The target is a response regulator from Neokomagataea.

Target sequence: MTHSRTALVVEDDFIIRLCLTEFLEGEGFSVAEASGLEEVEAILDGGTTFDVLITDYYLTNSTGPEVVSAARKKQPSLPVIYISGNDVAPDGTSPLARHLTKPYALEDVLSAIDALTISSSR

Starting binder sequence: SILRNVRRAARSIEDEGLQLLLRFIEENIDNLEGLEERFRAAGGEEFPLPERVVRRFLREVRRRAQ

The predicted pose of the binder on its target:
């Protein structure tokens, strides 16, 4: 395998972000990290593209939908995983998005990525 | 604070190895000197996580506490 999948992880809690990043790197991903919209915009301005965006729904000074909107200006079909508490009622009908509710298993993140990248790219 | 981050992570992610590591960090939050050595002394090498991951977590926690 000469291909490496690339993920953008957006999470304002540094321990949760570290958990996700280490798990995904252990699965062979290249991971870019951001704590909120400002850092996301800086990464996107650098020209990096991603196979998946994983974001908390609520961030300290921004929201997951705002992050997704910014990223999809560059990549209109970017697959997204939202992670939320039980106070978000996800619309589970989008082929470009999946929702995980806290608490979640790290393997569920990988399963969601696989479902999005296999299903959407076909 | 770091304690808030630890508790939030513990409530958010279902993983046995991470839960054990986060509990160890919480129990030692008031004395972070030699945290990696104390982790090894407490049998931390038996956690179901790669040693590299454990070492990175402990280093990041110590750095952010100071």
């Amino acid at each position: 395998m000469t291909h490496s999948r690339t993920a953008l992880v957006v999470e304002d809690d540094f321990i949760i972000r570290l958990c996700l990043t280490e798990f995904l790197e252990g699965e062979g991903f290249s991971v870019a990290e951001a704590s909120g919209l400002e850092e996301v915009e800086a990464i996107l301005d650098g020209g990096t593209t991603f196979d998946v965006l994983i974001t908390d729904y609520y961030l300290t000074n921004s929201t997951g939908p705002e992050v997704v909107s910014a990223a999809r200006k560059k990549q209109p079909s970017l697959p997204v995983i939202y992670i939320s508490g039980n106070d978000v009622a996800p619309d589970g009908t989008s082929p470009l998005a999946r929702h995980l509710t806290k608490p979640y298993a790290l393997e569920d993140v990988l399963s969601a990525i696989d479902a999005l990248t296999i299903s959407s790219s076909r | 604070s770091i304690l808030r981050n630890v508790r939030r992570a513990a409530r958010s992610i279902e993983d046995e190895g991470l839960q054990l590591l986060l509990r160890f960090i919480e129990e030692n939050i008031d004395n972070l000197e030699g945290l990696e050595e104390r982790f090894r002394a407490a049998g931390g090498e038996e956690f179901p996580l790669p040693e590299r991951v454990v070492r990175r977590f402990l280093r990041e926690v110590r750095r952010r506490a100071q």

All structures and effects described here are computed predictions, plausible but untested by experiment.

## Step 1: Loop and helices

With the starting binder as the template, what do the substitutions E14N, L22I and R64V do?

Prediction: They are strongly deleterious. Binder N14 keeps the backbone hydrogen bond to target Y104 but loses glutamate's packing against P103 and Y104, perhaps because it is shorter. Binder N5 also loses its hydrogen bond to target D13.

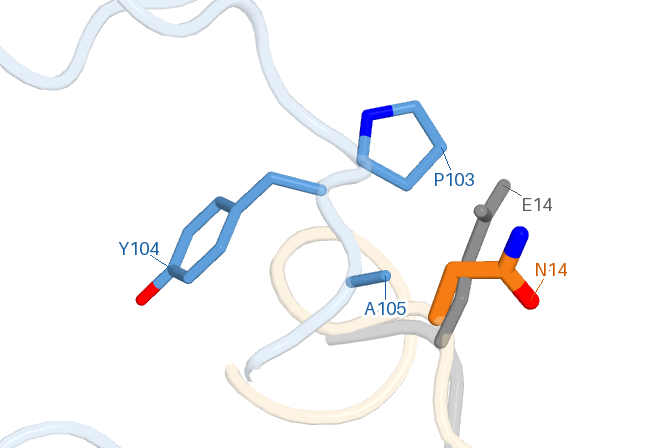
E14N beside target P103, Y104 and A105, with the old side chain gray, the new orange and the target blue. Throughout, dashed lines are the polar contacts of just the one model drawn; some don't hold up in repeat predictions, and the text doesn't count them.

## Step 2: Three neighbors

What about S12R, I13Y and E14F, where helix 1 runs into a loop?

Prediction: Binding is much worse, and the binder cannot be placed reliably. In the template, binder I13 nestles among target I16, C19, Y104 and L106, while its neighbors hydrogen-bond to the Y104 backbone. Larger side chains may crowd this stretch.

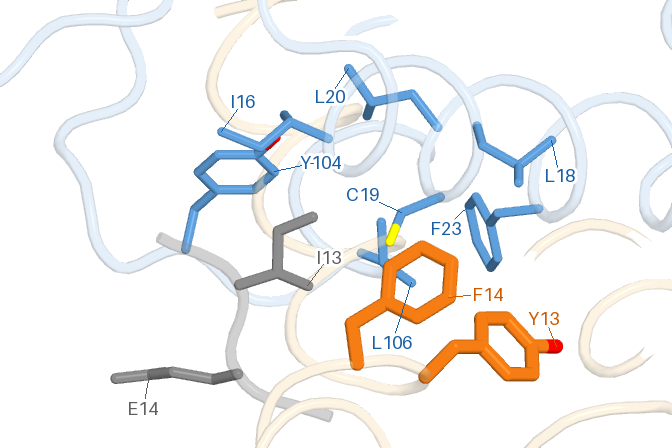
E14F and I13Y, overlaid on the template's pose near target I16, C19, Y104 and L106.

## Step 3: Smaller side chains

How do R8H, E14A and L22V fare?

Prediction: They are deleterious. Binder H8, in helix 1, still touches target D13 but lacks arginine's salt bridge. Binder A14 retains only the backbone bond to target Y104.

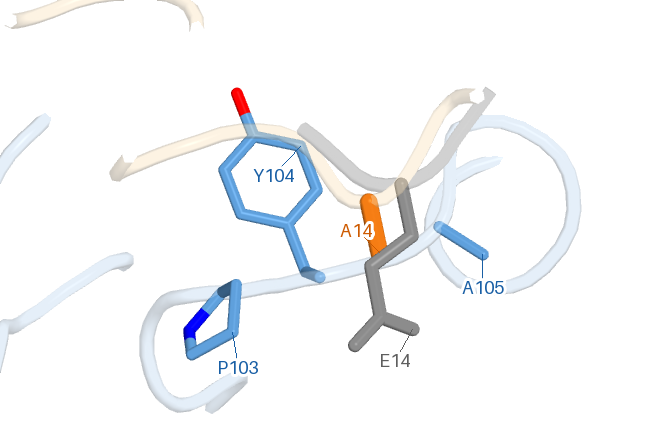
E14A near target P103, Y104 and A105.

## Step 4: Modest growth

What follows from V6I, D15Q and V53I?

Prediction: The variant binds far worse. The new isoleucines keep the valines' contacts with target I15 and E22, while binder Q15 only grazes target L106, against which the loop's aspartate rested. These small shifts hardly explain the size of the effect.

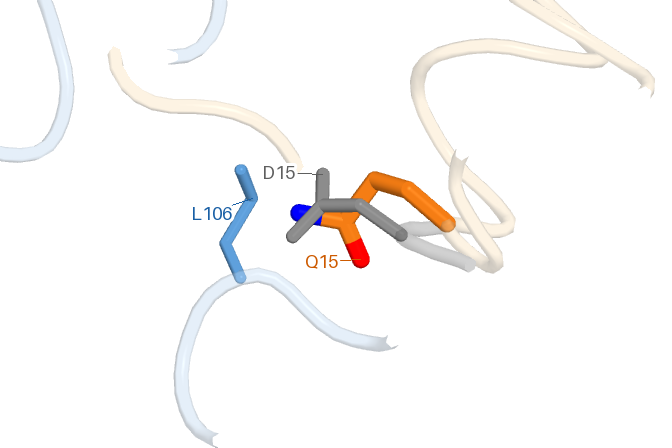
D15Q near target L106.

## Step 5: Helices 2 and 4

What happens with L18R, R52G and R64F?

Prediction: The set is strongly deleterious, leaving no dependable binding arrangement. A charge replaces the leucine lying against target C19, and glycine removes a salt bridge to target E22 while possibly loosening helix 4.

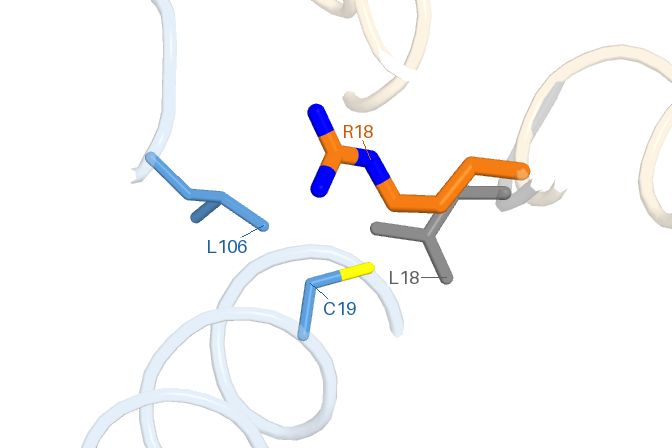
L18R, overlaid on the template's pose near target C19 and L106.

## Step 6: Familiar chemistry

And L18M, R56K and R64T?

Prediction: Binding is much worse, with the binder's placement uncertain. In the template, binder R56 lies against target L18 and pairs with target E22. Lysine keeps the charge but lacks arginine's broad hydrogen-bonding tip, though either accompanying substitution could be responsible.

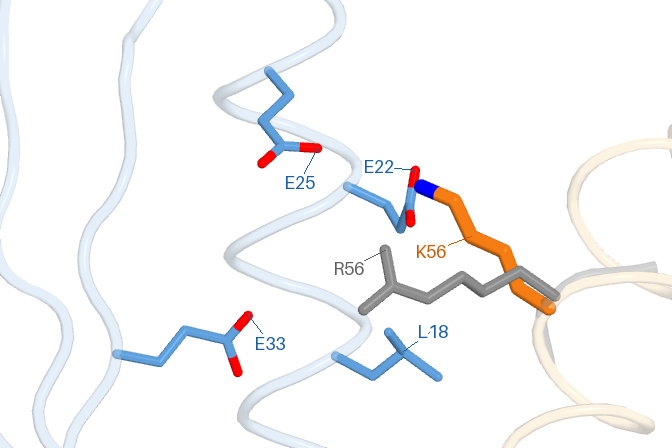
R56K, overlaid on the template's pose near target L18, E22, E25 and E33.

## Step 7: Helices 1 and 2

What do S12T, E16P and L22F bring?

Prediction: They are beneficial. Binder T12 keeps serine's contact with target K102 and backbone bond to Y104, and adds packing against I16 and Y104. Binder F22 meets target I15 and C19, where leucine merely brushed I15. Binder P16 makes no lasting contact. Fuller nonpolar packing may explain the gain, and all three enter the template.

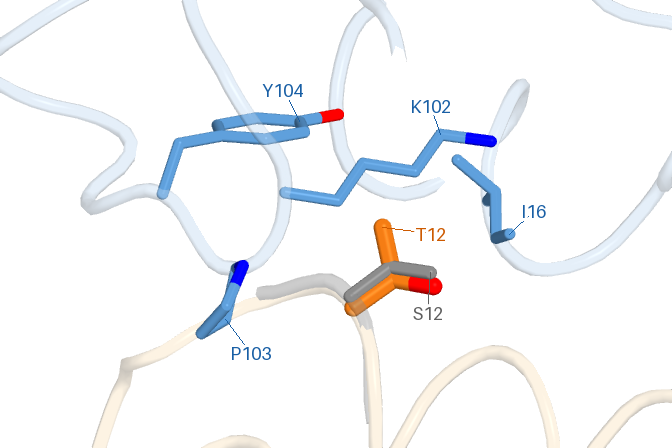
S12T among target I16, K102, P103 and Y104.

## Step 8: Moving charges

How does the template respond to N5R, R8E and R52W?

Prediction: It binds worse. Binder R5 keeps asparagine's packing but not its hydrogen bond to target D13. Binder E8 gives up the salt bridge to that aspartate, which probably repels it. Binder W52 scarcely reaches target E22.

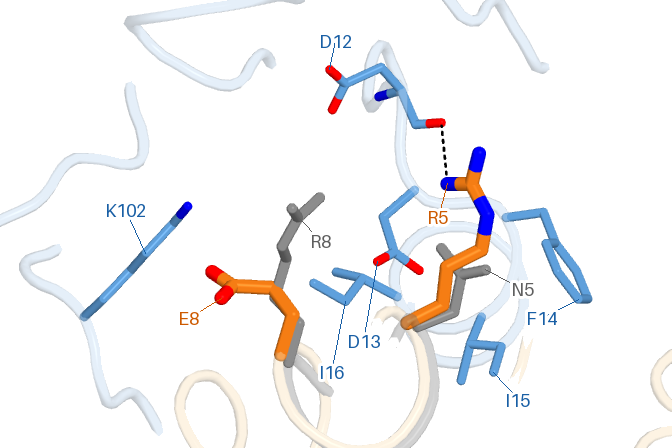
N5R and R8E near target D13, F14, I15 and I16.

## Step 9: A ring, an amide, an acid

What is the effect of I2F, E14Q and E60D?

Prediction: It is deleterious. Binder F2 gains packing on target F14 and I15, and Q14 preserves glutamate's contacts. Binder D60, however, sits near the like-charged target E22, a possible cost.

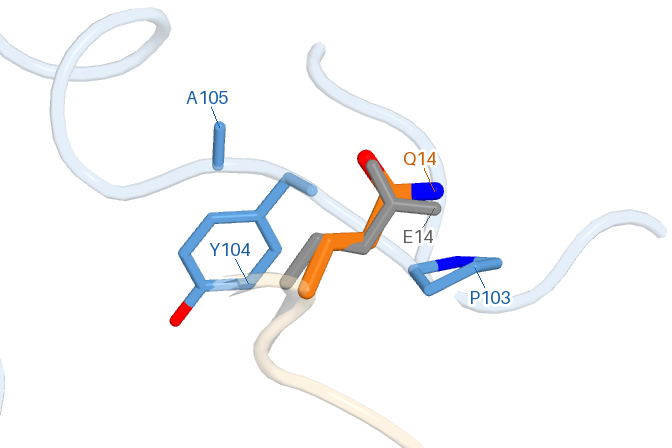
E14Q beside target P103, Y104 and A105.

## Step 10: Away from the interface

What about F24E, E45A and V54L, in helix 2, a loop and helix 4?

Prediction: The variant binds much better, although none of these positions steadily touches the target, before or after. Binder L49 now packs against target E22 and F23, and R52 hydrogen-bonds to the E22 backbone. Meanwhile, binder F57 leaves target L18 and C19, and R56 loses a salt bridge to target E25. Helix 4 may have settled differently. All three substitutions join the template.

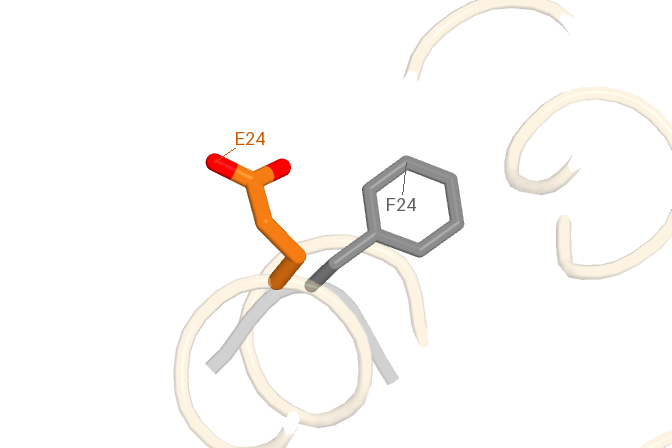
F24E, with no target residue close enough to draw.

## Step 11: Along helix 4

How do F57M, E60V and R64I perform?

Prediction: They are strongly deleterious. Binder M57 loses the ring's packing against target F14 and I15, and V60 trades target F14 for L18. Binder I64 still touches F14, but thinner cover over this aromatic residue may be costly.

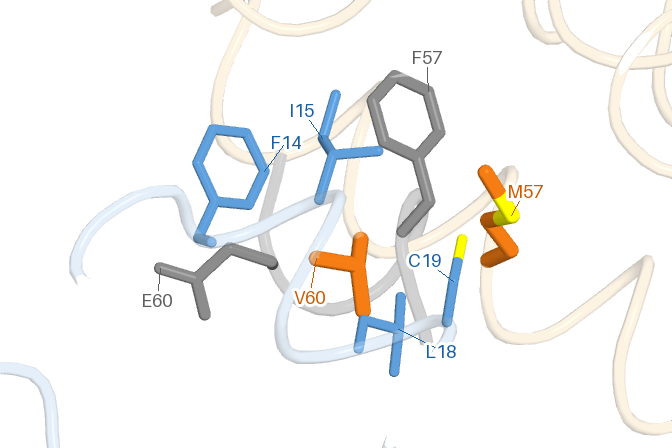
E60V and F57M near target F14, I15, L18 and C19.

## Step 12: Redistributing bulk

What comes of A9W, E14V and V53A?

Prediction: Binding is far worse. Binder W9 adds contacts with target D13 and I16, but N5 loses its hold on D13 and F14, perhaps displaced. Binder A53 no longer reaches target L18 or C19, while V14 keeps the loop's contacts.

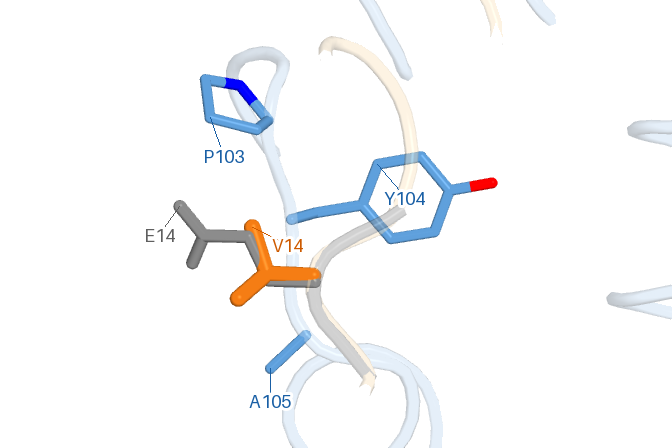
E14V beside target P103, Y104 and A105.

## Step 13: Three helices

What do N5E, L18V and R64A do?

Prediction: They are highly deleterious. Binder E5 loses the hydrogen bond to target D13, plausibly through repulsion. Binder V18 still meets target C19, but A64 falls short of target F14.

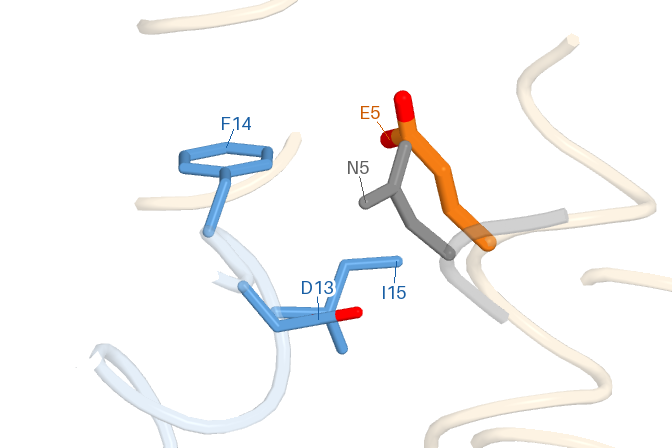
N5E near target D13, F14 and I15.

## Step 14: Exchanging arginines

And N5R, R11S and R64W?

Prediction: The variant binds much worse, even though binder R5 forms a salt bridge with target D13 and W64 keeps contact with target F14. Position 5 loses target I15, and binder L49 and R52 lose the contacts gained in step 10, which may outweigh the new charge pair.

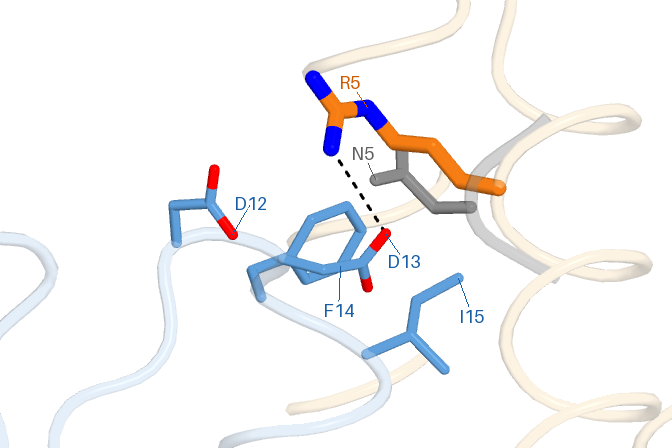
N5R near target D12, D13, F14 and I15.

## Step 15: Acid, glycine and ring

What happens with N5E, E14G and the reversion E24F?

Prediction: The combination is strongly deleterious. Binder E5 puts negative charge beside target D13, and G14 keeps only its backbone bond to target Y104. Binder F24 stays off the interface, and its own contribution cannot be separated.

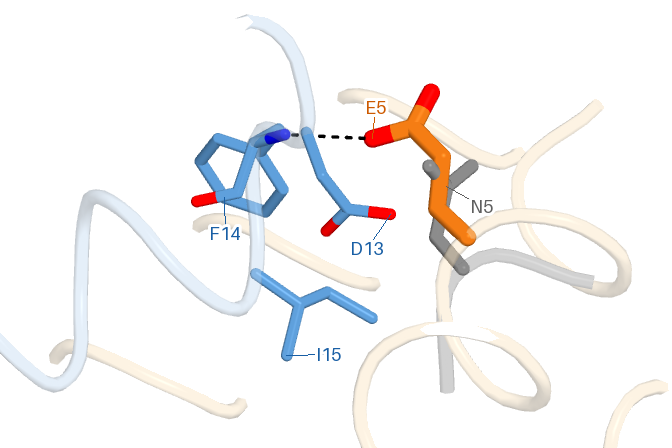
N5E beside target D13, F14 and I15.

## Step 16: Across the binding face

How do R8F, L18K and E60P fare?

Prediction: Binding is far worse, and no trustworthy complex emerges. Phenylalanine cannot form a salt bridge with target D13, lysine brings charge to the position facing target C19, and proline may disrupt helix 4.

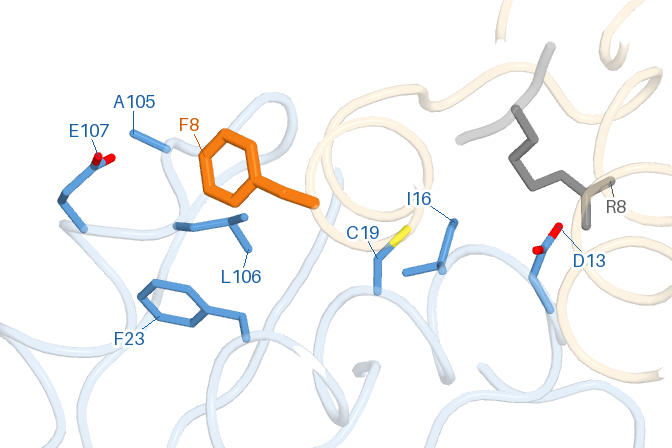
R8F, overlaid on the template's pose near target D13, I16, C19 and L106.

## What the target wants

The best design is the template from step 10, carrying S12T, E16P, L22F, F24E, E45A and V54L. It is predicted to bind much better than the start, with a confidently modelled interface.

Final binder sequence: SILRNVRRAARTIEDPGLQLLFREIEENIDNLEGLEERFRAAGGAEFPLPERVLRRFLREVRRRAQ

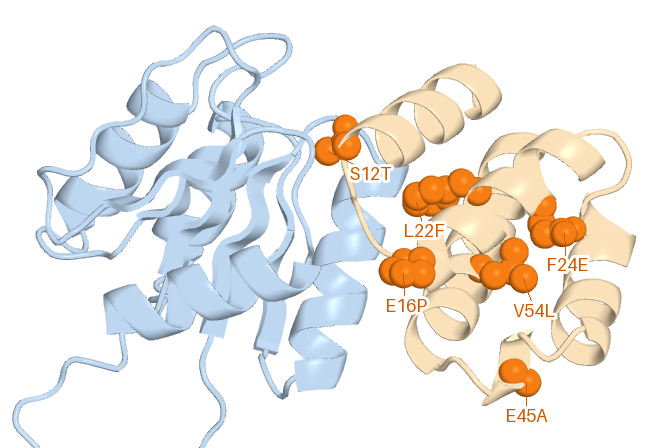
The final complex, with the target pale blue, the binder pale orange and side chains that differ from the start as orange spheres.

Because substitutions came in groups, each preference is an inference. The predictions favor nonpolar cover for the target helix from F14 to F23: binder V6 and A9 on I15, T12 and I13 on I16, L18 and F22 on C19, V53 on L18, F57 on F14 and I15, and L49 on F23. The long side chains of binder E60 and R64 also rest on target F14.

Around this patch, they favor binder N5 and R8 engaging target D13, and arginines at 52 and 56 pairing with target E22, with R56 also reaching E33. Binder T12 and E14 hydrogen-bond to the target Y104 backbone, while E14 packs against P103 and D15 against L106. Noncontacting positions also appear to matter, as binder E24, A45 and L54 together suggest.

The predictions weigh against acids facing target D13, charge at binder position 18, added bulk at 9 and 13, and trimming the side chains at 14, 53 and 57.